Client: The target is a DUF1579 domain-containing protein from Betaproteobacteria: MKLSSIVLASVFAAVSPTAQAQMPESPAVLVAKQRDAMAQFSYLEGVWRGTAWTLDATGKRLEMTQTERIGPFLEGTVRMIEGRGYMADGSLGFHALGVLSHDLAKKTWSLRSWGQGRGGEFPFTPTTDGYVWTTPAGPNATIRYTAVFKGDTWREIAEYVAEGRAARQIFEMNLMRVSATTWPEDGAVLLK

The starting minibinder is: MSDKEKLRKLLSEKMKKLNPEDQQEGKYAFLEVFFDFEDNGESFEEIKKKIEKIFKRIKESNK

In silico complex, binder last:
Amino acid sequence: MKLSSIVLASVFAAVSPTAQAQMPESPAVLVAKQRDAMAQFSYLEGVWRGTAWTLDATGKRLEMTQTERIGPFLEGTVRMIEGRGYMADGSLGFHALGVLSHDLAKKTWSLRSWGQGRGGEFPFTPTTDGYVWTTPAGPNATIRYTAVFKGDTWREIAEYVAEGRAARQIFEMNLMRVSATTWPEDGAVLLK
Amino acid sequence: MSDKEKLRKLLSEKMKKLNPEDQQEGKYAFLEVFFDFEDNGESFEEIKKKIEKIFKRIKESNK
């Protein structure tokens, strides 16, 4: 195995400029491009708290206190997102983790998420004042999440969307930014 | 009891009988059926047949 390294060093002495021009982009260049594509989402960062409602299994409104914690990770190439929904009795009725990222080849963003025993990767589209992202809702419908930010306020709604019918709202949250955060970067395991 | 209330009760009963792994698919079926009822003016008897078929399919497909 290590004999290949010695031979490669001898071969590298003969490497031409043309061979170098065809080398793939370095990790540092790729990270910089990803960071640039993600820079527009710094407005999401912080600790957020407010109200939310969703529909329960009987179609009635279920009120919750919602919190979100969002921070950059992997040199700003992703945004880490933790969402919690607290019931009136203080129990945790909703808990999810999300990772917002950019695909350099497709030039699109996605939200990869886990929670409530399920997960997936979903299209995520920036807008002038927030974002839209969508999930499947069976074979003929989607759930569309639309967010609007104004300074330290964050409103997001979810709508059931199916062909041939008006969109129907099934969720809403209204949050305020309550502090900055160093999560998830803080607490890194150091060399020692 | 109104047709809307009968529908909500029937859907809730069907949801309770689903295995945990089927619950998300059941929620999507609930939304589809409930909004169909509200938007299309189907009779309770028409929508009940639809509910029975959908929930039977969910149970059988995830055996």

Consultant: All structures and binding effects here are computed by a model, and none is an experimental finding.

Client: The first mutant changes the binder's second helix: Tyr28 to Glu, Leu31 to Ala and Asp39 to Ser. How does it fare?

Consultant: It scores below the starting design, which remains the parent. There, Tyr28 hydrogen-bonds to the backbone of target Pro136, Leu31 rests against target Tyr160 and Ile170, and Asp39 forms salt bridges with target Arg165 and Arg168. The mutant cannot be placed reliably, perhaps because it sheds both hydrophobic bulk and a complementary charge.

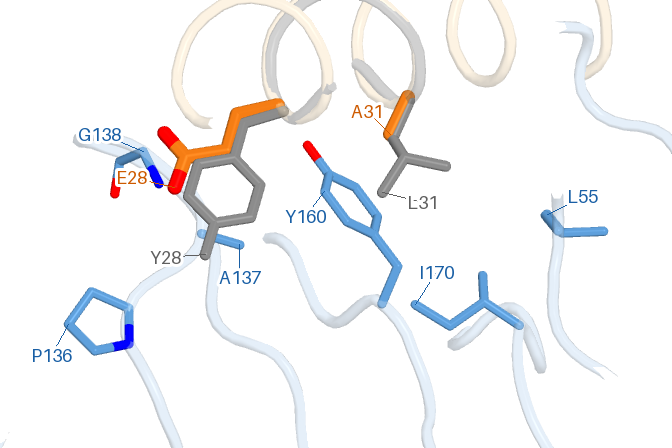
Tyr28 to Glu and Leu31 to Ala, overlaid on the parent's pose near target Pro136, Tyr160 and Ile170, with old side chains gray, new ones orange and target residues blue. Only one of the repeated predictions is pictured each time, with dashes for its possible hydrogen bonds; some don't hold up in repeat predictions, and the text doesn't count them.

Client: What about Phe30 to Gln with Asp36 to Pro, in the same helix?

Consultant: Predicted binding is weaker, and the pose is uncertain. The parent's Phe30 covers target Thr58 and Gly59, while Asp36 pairs with target Arg165. Glutamine lacks the flat ring, and proline removes the charge and may disrupt the helix, so either could be responsible.

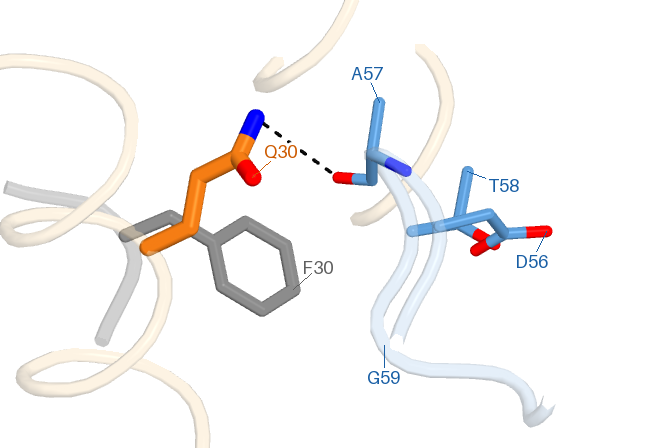
Phe30 to Gln beside target Thr58 and Gly59.

Client: And Ser12 to Ala in the first helix, with Lys27 to Tyr in the second?

Consultant: The modelled interface improves greatly, and this becomes the parent. Lys27 has no lasting contact, whereas Tyr27 hydrogen-bonds to the backbone of target Leu55 and lies against Ala57. Binder Met15 now reaches Ala57 too, and Phe30 extends to target Leu55 and Asp56. Position 12 only grazes target Thr58 either way, so tyrosine is the likelier cause, though it is not tested alone.

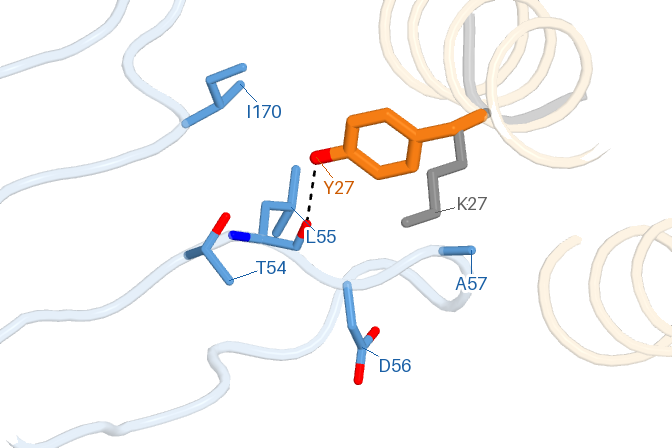
Lys27 to Tyr near target Leu55 and Ala57.

Client: What do Glu32 to Gln and Phe35 to Trp do in the second helix?

Consultant: The score is essentially unchanged, so the parent stays. Gln32 hydrogen-bonds to target Arg165, which Glu32 only brushes. Trp35 keeps phenylalanine's contacts with target Tyr160, Arg168 and Ile170 but loses Leu55. Binder Arg8 and Tyr28 also give up hydrogen bonds to the target backbone, so gains and losses may cancel.

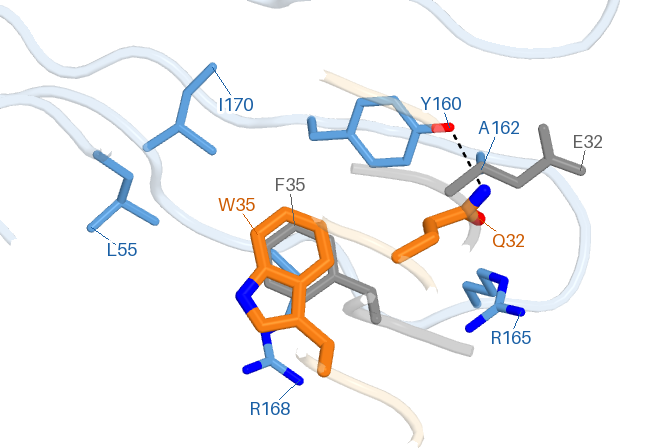
Phe35 to Trp and Glu32 to Gln near target Tyr160, Arg165, Arg168 and Ile170.

Client: How about Glu21 to Asp, Phe30 to Arg and Leu31 to Asn, all in that helix?

Consultant: This is a far poorer predicted binder, with no dependable pose. Glu21 hardly meets target Arg118, but Phe30 spans the target's Leu55 to Gly59 stretch and Leu31 sits on its Tyr160 and Ile170. Putting charged and polar groups in those close-fitting places probably does the harm.

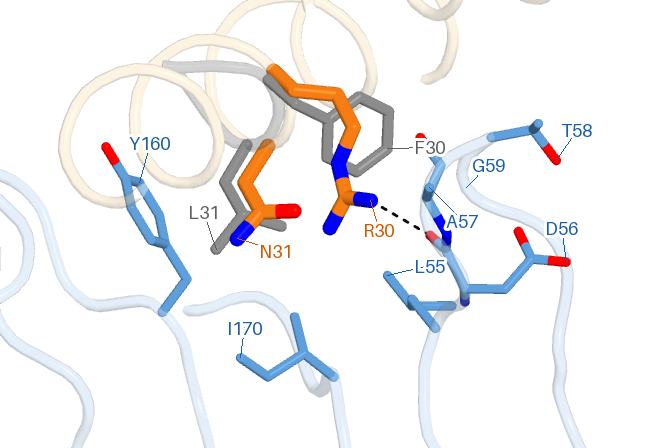
Phe30 to Arg and Leu31 to Asn near target Leu55 to Gly59, Tyr160 and Ile170.

Client: Staying in that helix, what of Gln24 to Asn and Phe35 to Tyr?

Consultant: The mutant scores far below the parent. The shorter Asn24 still touches target Arg118 but loses the hydrogen bond to it. Tyr35 trades target Leu55 and Ile170 for Arg165, and binder Tyr28 and Phe30 lose contacts too. The added hydroxyl may pull the ring from its hydrophobic seat, although the two mutations cannot be separated.

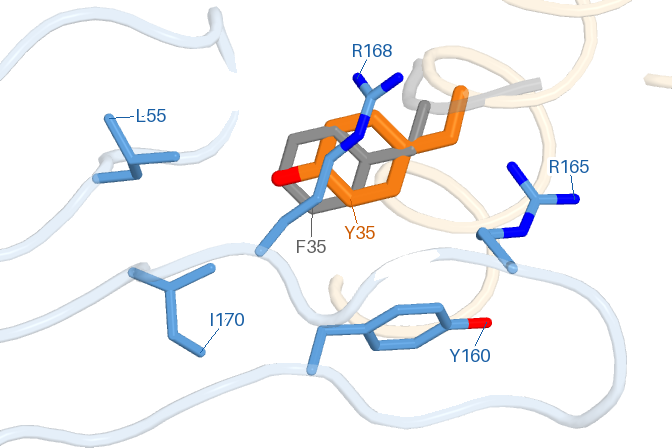
Phe35 to Tyr among target Leu55, Tyr160, Arg165, Arg168 and Ile170.

Client: Suppose Phe30 goes to Trp and Leu31 to Lys?

Consultant: Predicted binding is much weaker, and no trustworthy pose emerges. Tryptophan may be too large for phenylalanine's place along target Leu55 to Gly59. Lysine brings a charge where leucine meets target Tyr160 and Ile170, which is typically costly if buried.

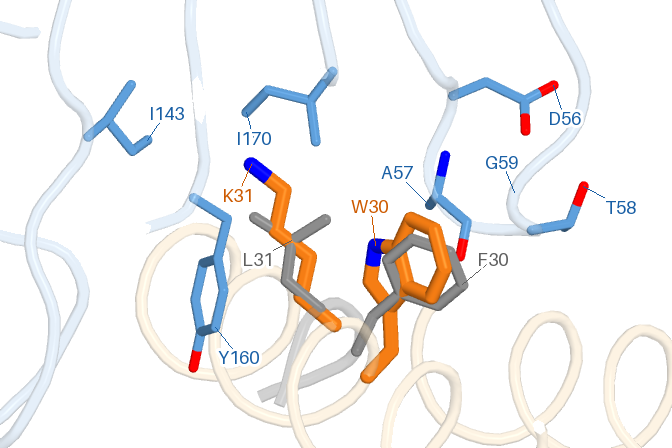
Phe30 to Trp and Leu31 to Lys near target Asp56 to Gly59, Tyr160 and Ile170.

Client: What about Leu31 to Ile with Phe34 to Trp, one helical turn along?

Consultant: The modelled interface deteriorates. Ile31 still meets target Tyr160 and Ile170, and Trp34 still meets target Gly59. However, binder Phe35 loses Tyr160 and Arg8 loses its hydrogen bond to Gly59, while Tyr28 gains target Ile143. Different branching or a larger ring may nudge the neighbours out of place.

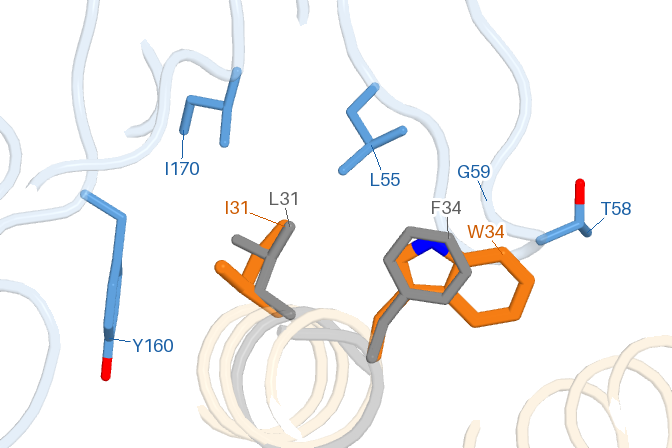
Leu31 to Ile and Phe34 to Trp near target Gly59, Tyr160 and Ile170.

Client: And Met15 to Phe in the first helix, with Glu42 to Leu in a loop?

Consultant: That is a better predicted binder, and both mutations carry forward. Phe15 leans on target Ala57 just as methionine does, and neither residue at 42 engages the target. A rigid ring might cover the small alanine better, but the contacts do not explain the gain.

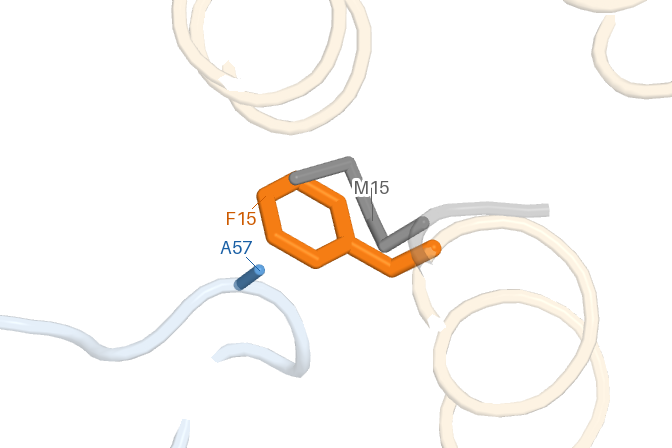
Met15 to Phe beside target Ala57.

Client: Back in the second helix, how do Gln24 to Glu and Phe35 to Thr perform?

Consultant: They score far below the new parent. Glu24 gains a salt bridge with target Arg118, and Thr35 hydrogen-bonds to target Arg168. But the small threonine abandons target Leu55, Tyr160 and Ile170, and binder Phe34 loses target Gly59. The new polar contacts apparently cannot replace the aromatic packing.

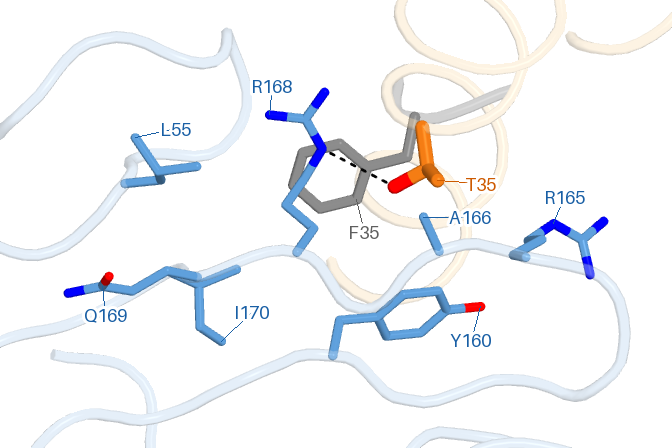
Phe35 to Thr near target Tyr160, Arg165, Arg168 and Ile170.

Client: What happens with Phe30 to Tyr and Phe35 to Val?

Consultant: The modelled interface deteriorates sharply, leaving the binder's placement unclear. Valine is hydrophobic but probably too short to span target Tyr160, Arg168 and Ile170 as Phe35 does. Tyrosine's hydroxyl might also crowd target Leu55 to Gly59, though its share is unknown.

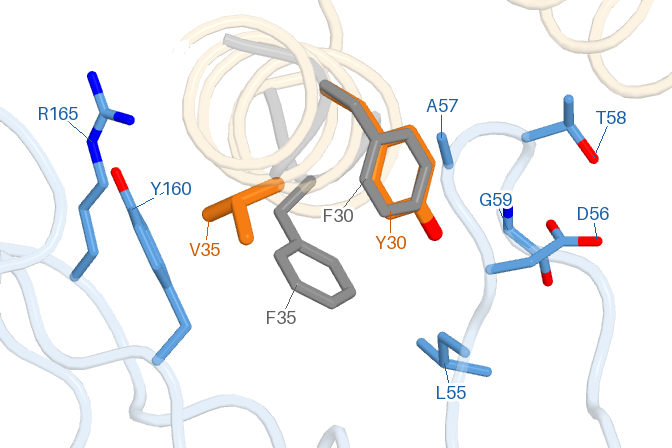
Phe30 to Tyr and Phe35 to Val near target Leu55 to Gly59 and Tyr160.

Client: How about Arg8 to Gln in the first helix, plus Glu21 to Tyr and Gln23 to Glu in the second?

Consultant: Predicted binding holds about level, and the parent stays. Gln8 keeps arginine's hydrogen bond to the backbone of target Thr58 and its contact with Lys60, but drops the bond to Gly59. Positions 21 and 23 at most skim target Arg118. A positive charge at 8 appears dispensable.

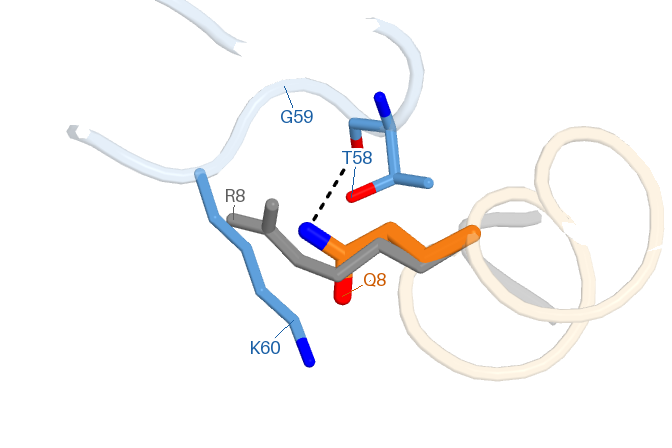
Arg8 to Gln beside target Thr58, Gly59 and Lys60.

Client: What of Phe30 to Met, Leu31 to Ser and Asp36 to Trp?

Consultant: This mutant is a much poorer predicted binder, without a credible pose. It gives up the ring along target Leu55 to Gly59, the leucine against target Tyr160 and Ile170, and the salt bridge to target Arg165. Any of these losses could contribute.

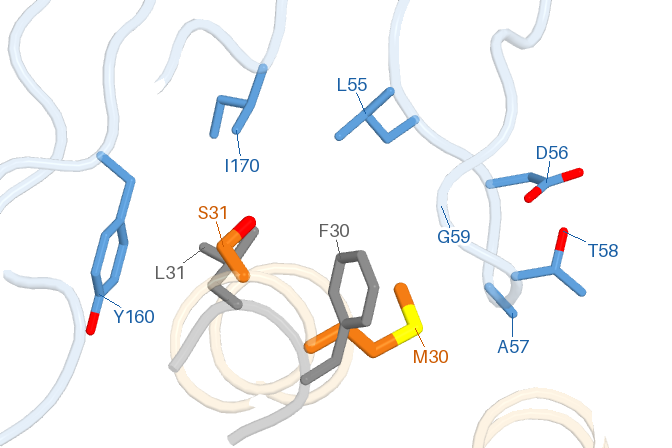
Phe30 to Met and Leu31 to Ser near target Leu55 to Gly59, Tyr160 and Ile170.

Client: And Arg8 to Gln again, with Glu32 to Tyr and, in the third helix, Ile51 to Thr?

Consultant: It scores above the parent and replaces it. Gln8 behaves as before, and position 51 makes no persistent target contact with either side chain. Where Glu32 only brushes target Arg165, Tyr32 lies against it and hydrogen-bonds to it through the binder backbone. Aromatic rings often suit arginine, but no mutation here is isolated.

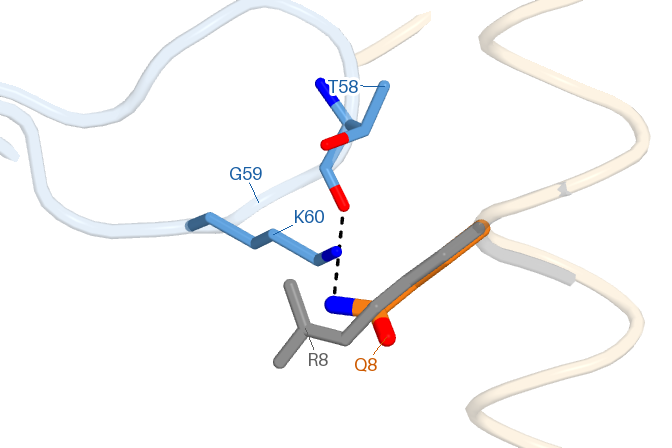
Arg8 to Gln near target Thr58, Gly59 and Lys60, with the old binder overlaid on the new pose.

Client: What do Gln24 to Glu and Tyr28 to Phe do?

Consultant: The score hardly moves, so neither is kept. Glu24 stays against target Arg118 but leaves Phe12. Phe28 loses the hydrogen bond to the backbone of target Pro136 yet still covers Pro136, Ala137 and Gly138, suggesting that the ring matters more than the hydroxyl.

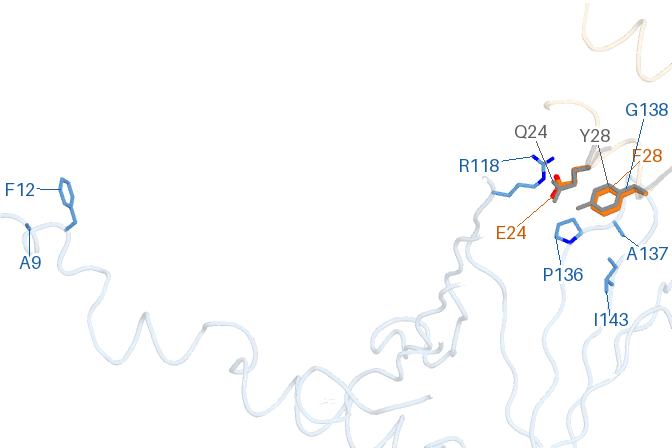
Tyr28 to Phe and Gln24 to Glu near target Phe12, Arg118 and Pro136 to Gly138.

Client: And Tyr28 to Phe alongside Glu25 to Ala and Tyr32 to Glu, all in the second helix?

Consultant: Again the mutant scores level with the parent, which stays. Position 25 is uninvolved before and after, and Phe28 retains target Pro136 and Ala137. Glu32 returns to glancing contact with target Arg165, which casts doubt on Tyr32 as the source of the earlier gain.

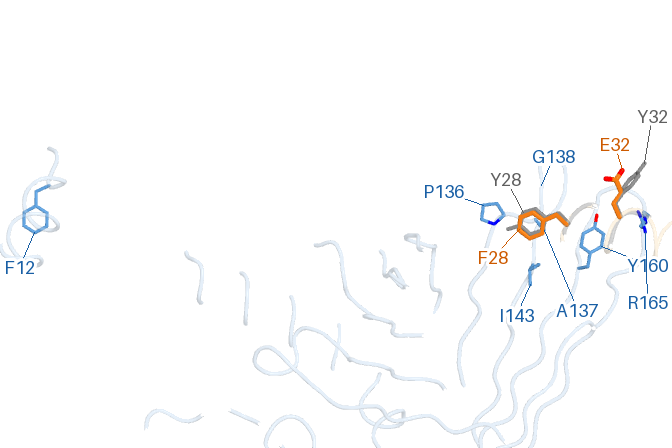
Tyr28 to Phe and Tyr32 to Glu near target Pro136, Ala137, Tyr160 and Arg165.

Client: What if Tyr32 to Glu comes with Lys17 to Glu in the first helix?

Consultant: Predicted binding is about the same, and the parent is retained. Neither residue at 17 holds on to the target, and Glu32 again loosens the contact with target Arg165. Position 32 seems tolerant, so the earlier improvement remains unexplained.

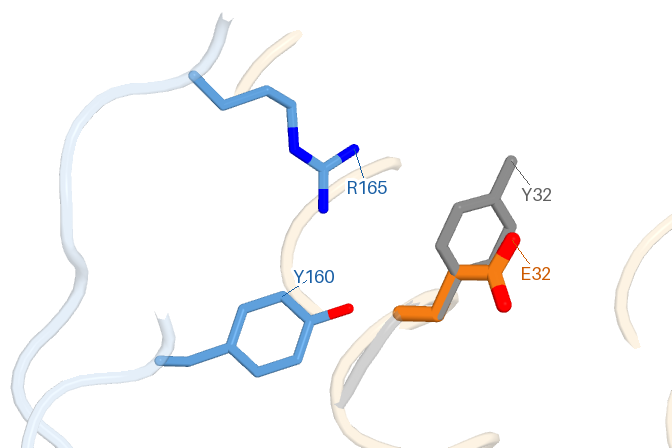
Tyr32 to Glu beside target Tyr160 and Arg165.

Client: How does Tyr28 to Met with Phe35 to Trp fare?

Consultant: Predicted binding is far weaker. Met28 keeps only target Ala137, losing Pro136 and Gly138. Trp35 keeps only target Arg168, losing Tyr160 and Ile170, and binder Phe30 and Phe34 also shed contacts. Since an earlier mutant tolerates Trp35, the missing ring at 28, or the combination, is the likelier cause.

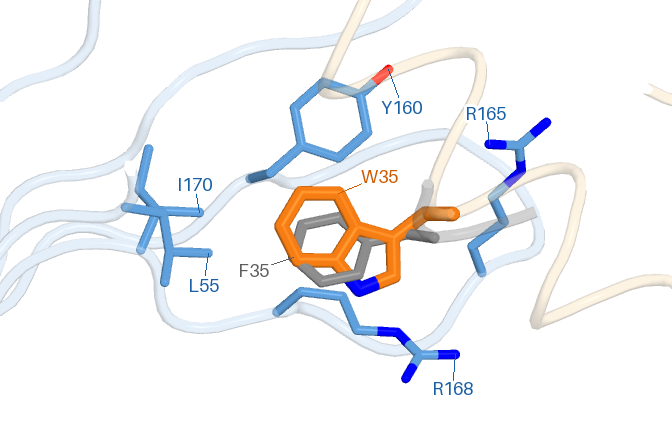
Phe35 to Trp near target Tyr160, Arg168 and Ile170.

Client: Which design is best overall?

Consultant: The current parent, a far better predicted binder than the start, with a confidently modelled interface. It carries Arg8 to Gln, Ser12 to Ala, Met15 to Phe, Lys27 to Tyr, Glu32 to Tyr, Glu42 to Leu and Ile51 to Thr.

Its sequence is: MSDKEKLQKLLAEKFKKLNPEDQQEGYYAFLYVFFDFEDNGLSFEEIKKKTEKIFKRIKESNK

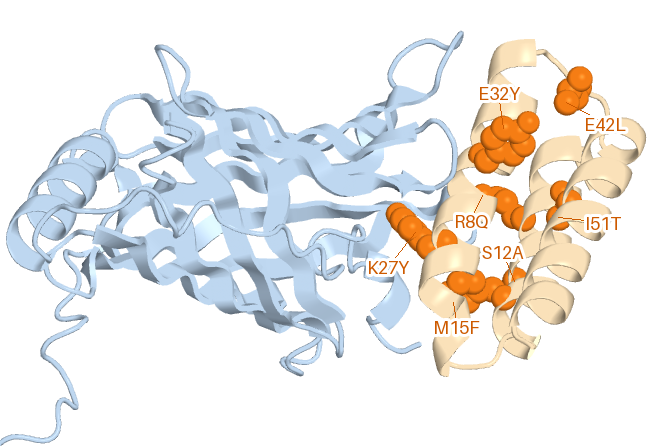
The final complex, with the target pale blue, the binder pale orange and side chains that differ from the start as orange spheres.

Client: So what does this target want from a binder?

Consultant: The predictions favor an aromatic and hydrophobic face on the binder's second helix. Tyr27, Phe30 and Phe34, joined by Phe15 from the first helix, cover target Leu55 to Gly59. Tyrosine or phenylalanine at 28 suits target Pro136 to Gly138, while Leu31 and Phe35 sit on target Tyr160 and Ile170.

Around that face, they favor keeping Asp36 and Asp39 opposite target Arg165 and Arg168, and a hydrogen-bond donor at 8 for the backbone of target Thr58. Position 32 is flexible, and 24 accepts glutamine or glutamate beside target Arg118.

Avoid replacing Phe30 or Leu31, removing the ring at 28, or putting a small residue or tyrosine at 35. Every such mutant is a poorer predicted binder, although each carries other mutations that may share the blame.